# Side-chain substitutions in a minibinder against TraE

A binder must cover a long, mostly hydrophobic helix on Escherichia coli protein TraE while accommodating the polar and charged groups scattered along and around it.

Target sequence: MEHGARLSTSRVMAIAFIFMSVLIVLSLSVNVIQGVNNYRLQNEQRTAVTPMGFNVPFAVSQNSADASYLQQMALSFIALRLNVSSETVDASHQALLQYIRPGAQNQMKVILAEEAKRIKNDNVNSAFFQTSVRVWPQYGRVEIHGVLKTWIGDSKPFTDIKHYILILKRENGVTWLDNFGETDDEKK

Starting binder, with 63 residues and two helices: SEEYEEFLEEIRESLLSQRSAYLSIYRQFMEENPDDEEARELVRAAAEFTLAVFDYNLSILDQ

This is the structural model for those sequences.
Amino acid sequence: MEHGARLSTSRVMAIAFIFMSVLIVLSLSVNVIQGVNNYRLQNEQRTAVTPMGFNVPFAVSQNSADASYLQQMALSFIALRLNVSSETVDASHQALLQYIRPGAQNQMKVILAEEAKRIKNDNVNSAFFQTSVRVWPQYGRVEIHGVLKTWIGDSKPFTDIKHYILILKRENGVTWLDNFGETDDEKK
Amino acid sequence: SEEYEEFLEEIRESLLSQRSAYLSIYRQFMEENPDDEEARELVRAAAEFTLAVFDYNLSILDQ
């Protein structure tokens, strides 16, 4: 078993690498070509194409790579939760829930359902604009400061300064969003 | 047109970043698995093909 486990480990790693390679190739063929074609077809409208293709297993523990990955994931989670409208909120929240551990999903579903209800009933649009990001890779902690602009119906937007703390944990090559919290800047 | 060029540059930078990360994972596999030549050959072939696909997509962005 131990000798077979070593050979099995190298074969499992090779299969995982090949599977990752196939997914990257398929993603590259679809995303790049479609992104360029969609942009050409929509001359008057800009559509930002942001690939979220970093759900690959990482076996490398380099601080700069881990910090960049954590920052990218945290900004994506911010966008899924805060960059919403009455038309998009259900899809954004459903995508966010895929990164929530099964044991925490029911609590998070309740929170997001109440947010989505308010967004739809009041025709809310919101967008978050980060001004700084700090990462502590050893804790999986990302602190994000920025400005949340919110439109209720056709009103002028109101602006709030926001400070978010996200905790990301990596288990078996999968990254989970363990905490998405807001704090006040009252550190006096 | 400037907006189109900035859009293409963002995609190019994302592709280069992904390519670099992919190469790092490939190198780690080769360092950690020196004895399984069959697995190494398969991974090398997959990496060569995948890098060719990266480079093809980068070349499309440069047209």

All structures and effects are computed rather than measured, each outcome coming from a comparison of predicted interfaces.

Initially, binder Y22, I25, Y26, V43 and A47 surround target F17. Binder D36 and E38 form salt bridges with target R11, while at the other end of the site binder Y4 and F7 rest against target Y39. Each design alters the working design, meaning the best binder so far, and all substitutions are in the binder.

## Design 1

E10L, A21E, I25M and L61A leave predicted binding essentially unchanged, so the starting binder is retained. Of the original residues, only I25 has substantial contacts, with target F17 and M20. The variant cannot be placed reliably, leaving its contacts unknown.

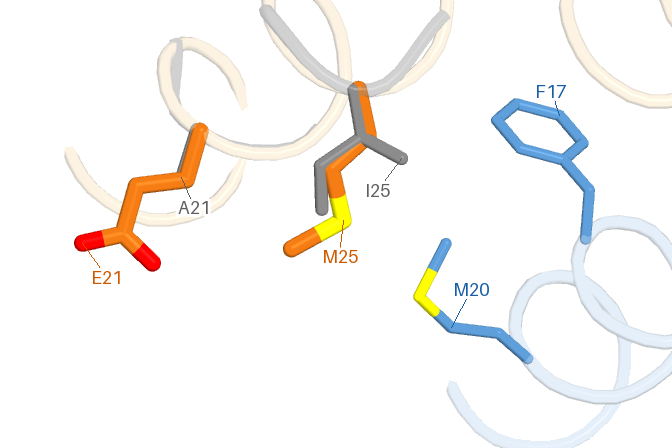
I25M and A21E with target F17 and M20, the old binder overlaid on the new pose, with old side chains gray, new ones orange and target residues blue. Only one of the repeated predictions is pictured each time, with dashes for its possible hydrogen bonds; some don't hold up in repeat predictions, and the text doesn't count them.

## Design 2

With F7K, Y22W and F29V, the binder ranks worse. The original aromatics all contact the target helix, and Y22 also hydrogen-bonds to target S21. Losing that hydroxyl and two phenyl rings may be costly, although the new pose is uncertain.

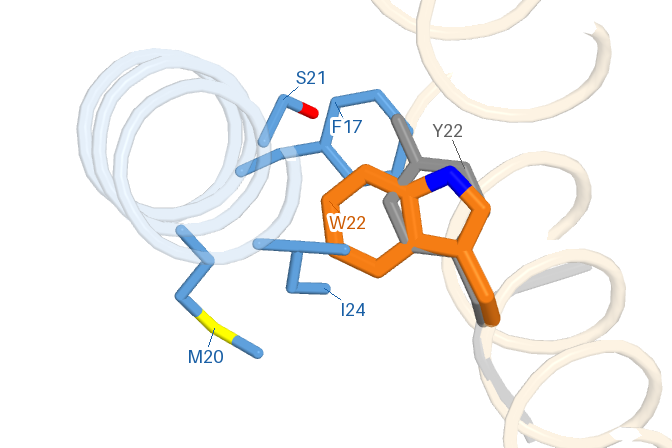
Y22W with target F17, M20, S21 and I24, the old binder overlaid on the new pose.

## Design 3

E10L, S17Q and A21N improve predicted binding and are carried forward. Unlike alanine, N21 hydrogen-bonds to the backbone of target S68, while positions 10 and 17 still lack stable contacts. The binder also shifts: its F7 leaves target Y39 for F129, its Q18 hydrogen-bonds to target Q72, and its I25 reaches target S68. The N21 amide may favor this placement, but its effect is not isolated.

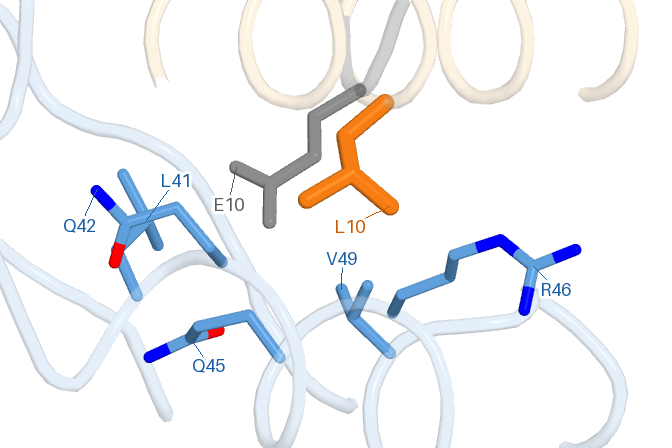
E10L with target L41, Q42, Q45, R46 and V49, the old binder overlaid on the new pose.

## Design 4

S24A, L58I and I60L are predicted to be harmless but are not adopted. These positions previously lack stable contacts, and only L60 now grazes target V32. Binder E3 gains contacts with target E44 and Q45, perhaps offsetting the loss of binder N21's hydrogen bond.

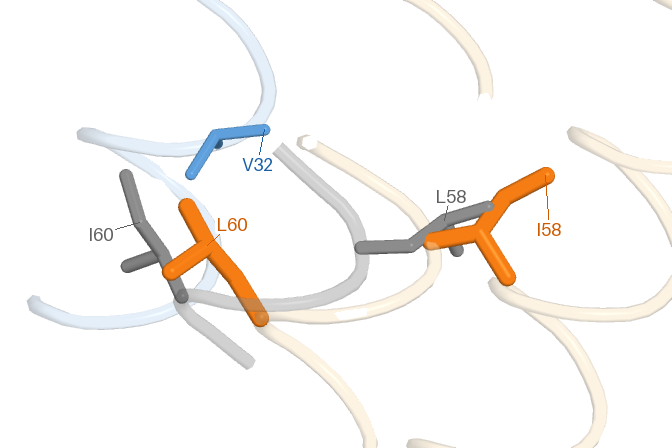
I60L and L58I with target V32.

## Design 5

The pair I11R and S20A scores about level with the working design, which stays. Like isoleucine, R11 of the binder lies against target F129, probably through its aliphatic stem, and it adds a hydrogen bond to the target N31 backbone. Position 20 remains uninvolved, while binder Q18 and N21 lose their hydrogen bonds.

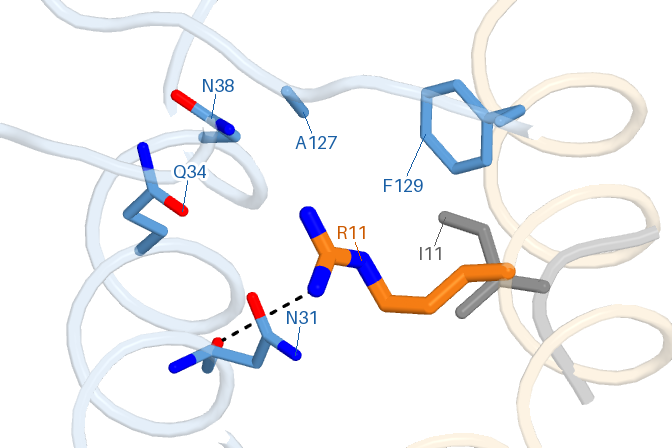
I11R with target N31, Q34, N38, A127 and F129.

## Design 6

Combining I11R, I25M and Y56R reduces predicted binding. Binder position 11 exchanges target F129 for N31, and position 25 keeps target M20 but trades F17 and S68 for Y69 and Q72. Binder R56 finds no lasting partner, and N21 loses its hydrogen bond. The overall rearrangement may matter more than any single substitution.

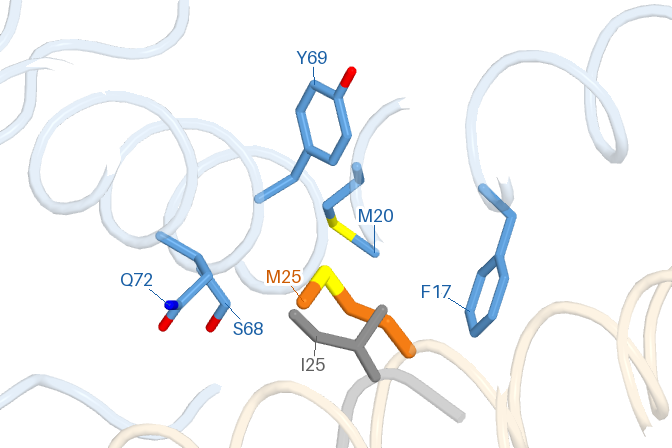
I25M with target F17, M20, S68, Y69 and Q72.

## Design 7

I25M with L58I makes little difference to the ranking and is set aside. Methionine retains target M20 and S68 and exchanges F17 for Y69, plausibly an even trade. Binder position 58 stays out of steady contact, and N21's hydrogen bond again disappears.

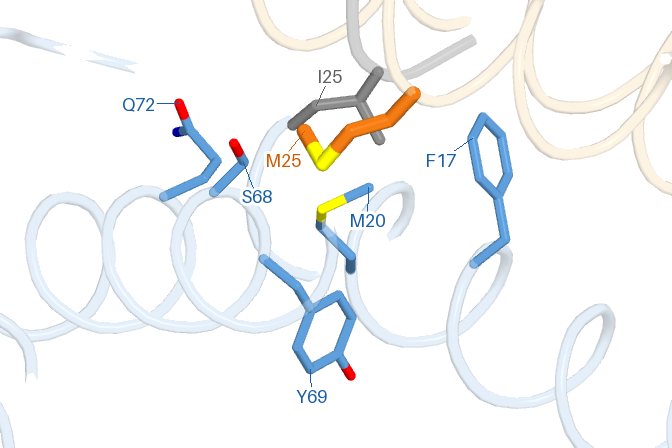
I25M with target F17, M20, S68, Y69 and Q72.

## Design 8

After I11R, S20A and N57Q, predicted binding is about the same, and the working design stands. Binder position 11 keeps target F129, and A20 has no stable partner. Whereas N57 only brushes target L28 and N31, the longer Q57 meets target L28 and V32 and hydrogen-bonds to the L28 backbone. Losing binder N21's hydrogen bond may cancel this gain.

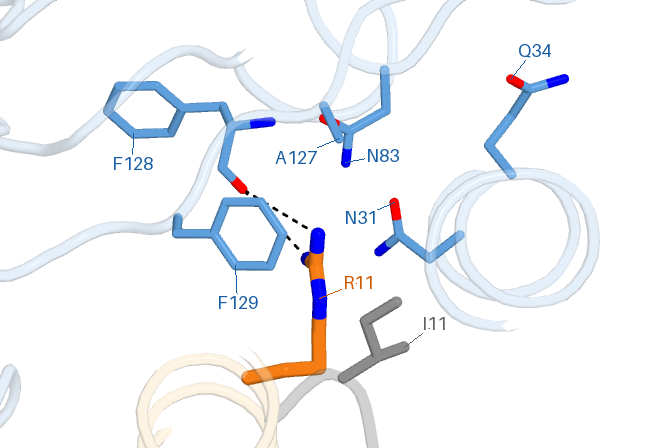
I11R with target N31, Q34, N83 and A127 through F129.

## Design 9

The binder carrying L10M and N57W underperforms in silico. Both side chains gain contacts: M10 with target G53 and F54, and W57 with target L28, N31 and V32. However, binder F7 leaves target F129, and hydrogen bonds to target S68 and S10 disappear, suggesting that the added packing displaces a better arrangement.

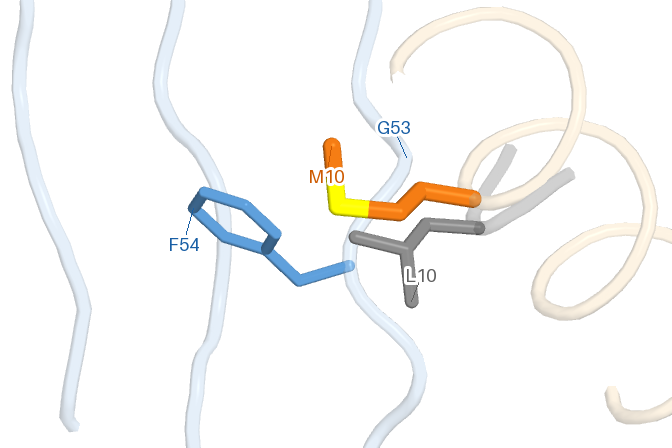
L10M with target G53 and F54, the old binder overlaid on the new pose.

## Design 10

F7I, I11S and F29V are together predicted to be very harmful. Previously, binder F7 and I11 cover target F129, and binder F29 covers target M13 and A14. Smaller side chains probably strip hydrophobic packing from both patches, though no dependable pose is available to confirm this.

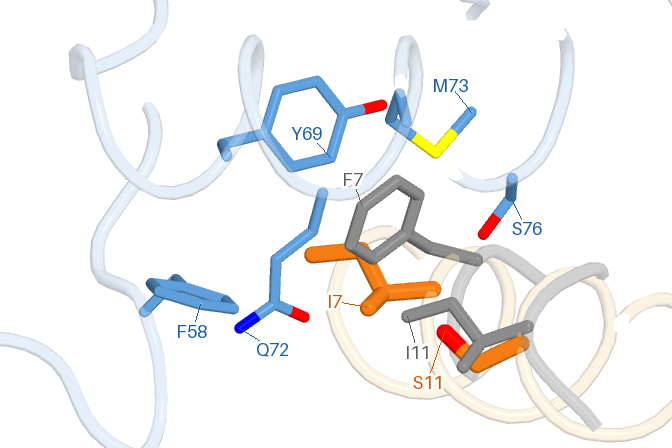
F7I and I11S with target F58, Y69, Q72, M73 and S76, the old binder overlaid on the new pose.

## Design 11

With I11R, S20A, Y56R and I60L, the binder ranks better and becomes the working design. The pose shifts, and position 11 goes from packing against target F129 to skimming it and nearby residues. The other substituted positions lack persistent contacts before and after. Comparison with design 5 suggests that Y56R and I60L jointly help here, but the contacts do not explain why.

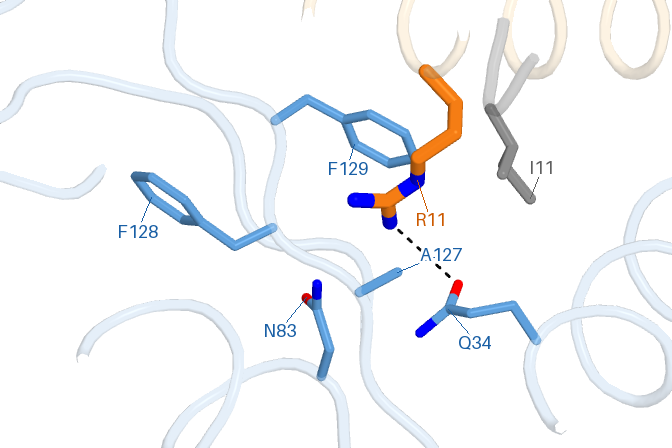
I11R with target Q34, N83 and A127 through F129.

## Design 12

I25M and N57Q score above the working design, and both are kept. M25 retains target M20 and S68 while exchanging F17 for Y69, and Q57 lies against target L28, as N57 does beforehand. Flexible methionine may fit well between these target helices. Each substitution appears earlier without a gain, in designs 7 and 8, so the benefit seems to depend on their pairing or the new background.

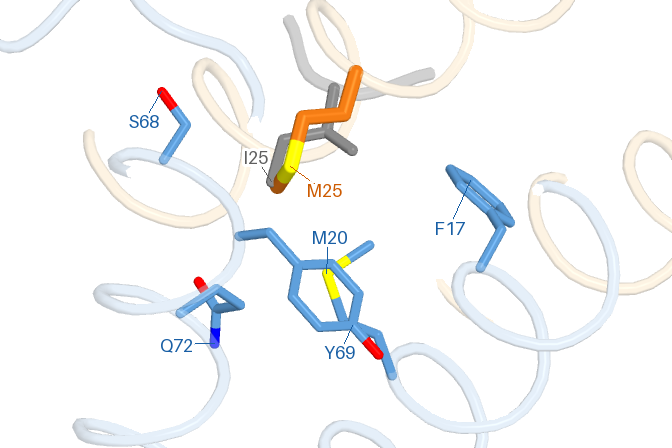
I25M with target F17, M20, S68, Y69 and Q72.

## Design 13

S1D, Q17S, M25A and Q57N sharply reduce predicted binding. Binder S1 and Q17 have only marginal contacts to lose, whereas Q57 meets target L28 and M25 bridges target M20, S68 and Y69. Alanine is probably too short for that bridge, but the pose is unresolved and the effects cannot be separated.

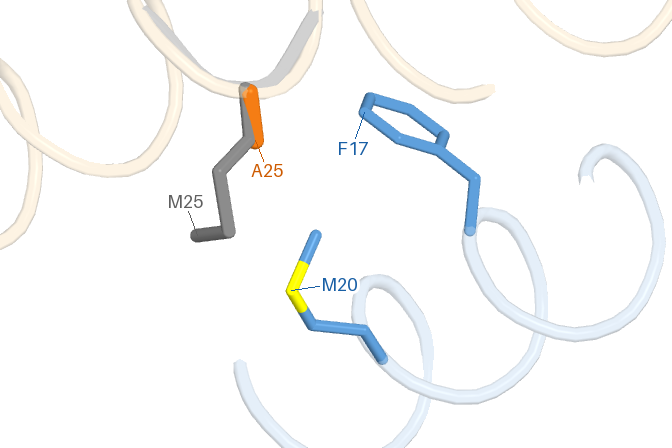
M25A with target F17 and M20, the old binder overlaid on the new pose.

## Design 14

The combination S1D, N21A, M25I and L61A ranks far worse. A21 cannot reproduce asparagine's hydrogen bonds to the side chain and backbone of target S68. I25 keeps methionine's partners and adds target F17, while binder positions 1 and 61 remain peripheral. The lost polar anchor is therefore a plausible, though unisolated, cause.

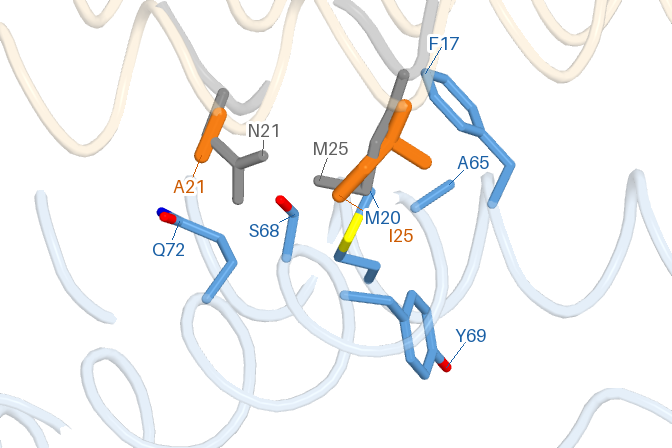
M25I and N21A with target F17, M20, A65, S68, Y69 and Q72.

## Design 15

E6M, M25L and Q57M score far below the working design. M6 newly reaches target W151 and P157, L25 trades target Y69 for Q72, and M57 adds target V32 and I33. Meanwhile, binder F7 leaves target F129, and binder S14 and Q18 lose hydrogen bonds to target Q130 and Q72. The added hydrophobic contact apparently fails to compensate.

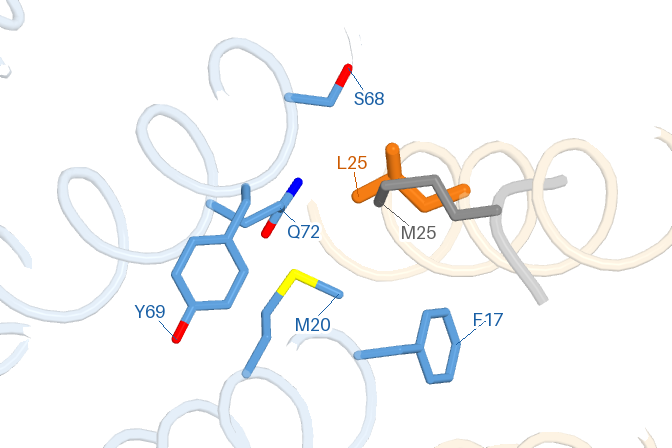
M25L with target F17, M20, S68, Y69 and Q72.

## Design 16

With E2D, E38Y, L42I and A47W, the binder underperforms greatly in silico. Binder E2 and L42 have little or no contact beforehand. Tyrosine removes the charge that pairs E38 with target R11, and tryptophan may crowd target F17 where alanine fits. Both explanations are tentative, since the variant has no reliable placement.

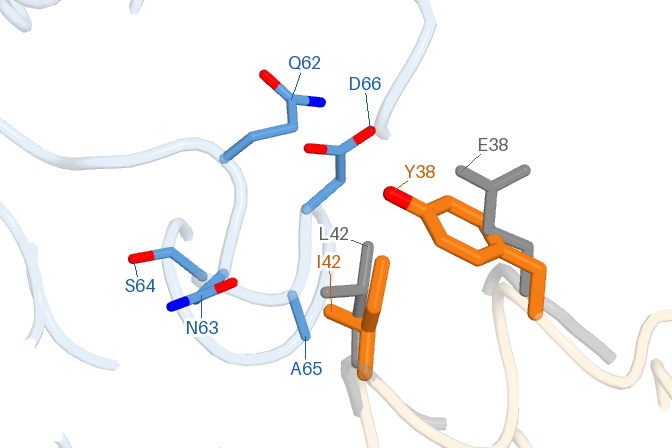
L42I and E38Y with target Q62 through D66, the old binder overlaid on the new pose.

## Design 17

N21F and M25E are predicted to be strongly harmful as a pair. F21 gives up the hydrogen bonds to target S68 and meets target V56 and V60 instead. E25 hydrogen-bonds to target S68 and the Y69 backbone, but its charge may be costly beside hydrophobic target F17 and M20. Binder S14 and Q18 also lose their hydrogen bonds.

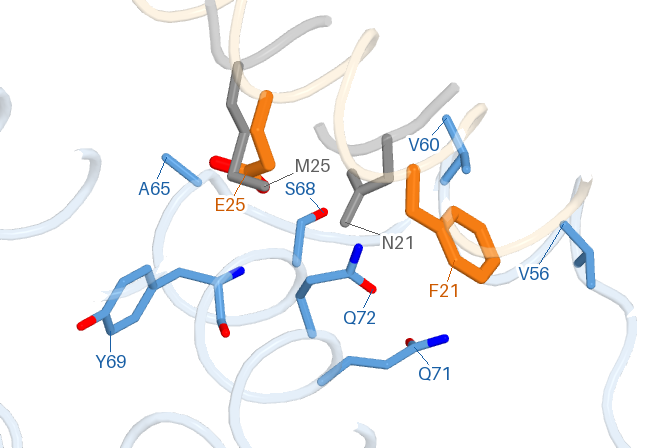
M25E and N21F with target V56, V60, S68, Y69 and Q72.

## What the predictions favor

Design 12 is the best overall, ranking far above the start with a confidently predicted interface. It carries E10L, I11R, S17Q, S20A, A21N, I25M, Y56R, N57Q and I60L.

Final sequence: SEEYEEFLELRRESLLQQRANYLSMYRQFMEENPDDEEARELVRAAAEFTLAVFDRQLSLLDQ

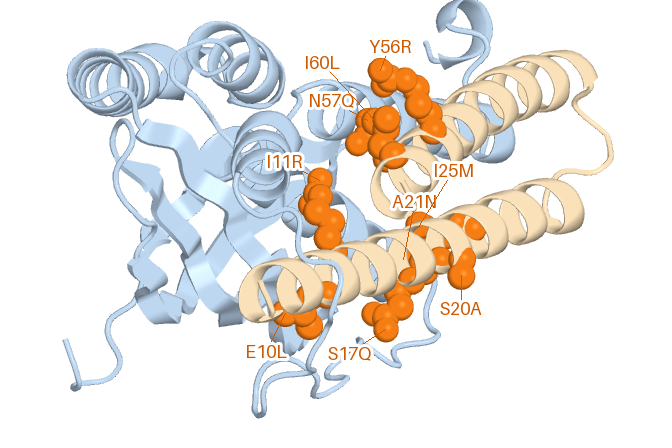
The final complex, with the target pale blue, the binder pale orange and side chains that differ from the start as orange spheres.

The predictions favor a largely hydrophobic face along the target helix. Aromatic binder Y22, Y26 and F29, with small V43 and A47, cover the stretch around target F17, and Y22 hydrogen-bonds to target S21. Binder F49, T50, V53, F54 and Q57 continue over target I24, V25 and L28. At one end, acidic binder D36 and E38 pair with target R11; at the other, aromatic binder Y4 and F7 meet target Y39 and F129, respectively.

Beside this face, the preferred arrangement has polar binder S14, Q18 and N21 hydrogen-bonding to target Q130, Q72 and S68, with flexible, uncharged M25 bridging target M20 and Y69.

Because substitutions come in groups, individual preferences remain inferences. The predictions disfavor combinations that shrink binder F7 and F29, replace N21 with a nonpolar residue, put alanine or glutamate at position 25, or remove E38's charge while enlarging A47. They also disfavor extra hydrophobic contact gained at the expense of packing on target F129 and the established hydrogen bonds.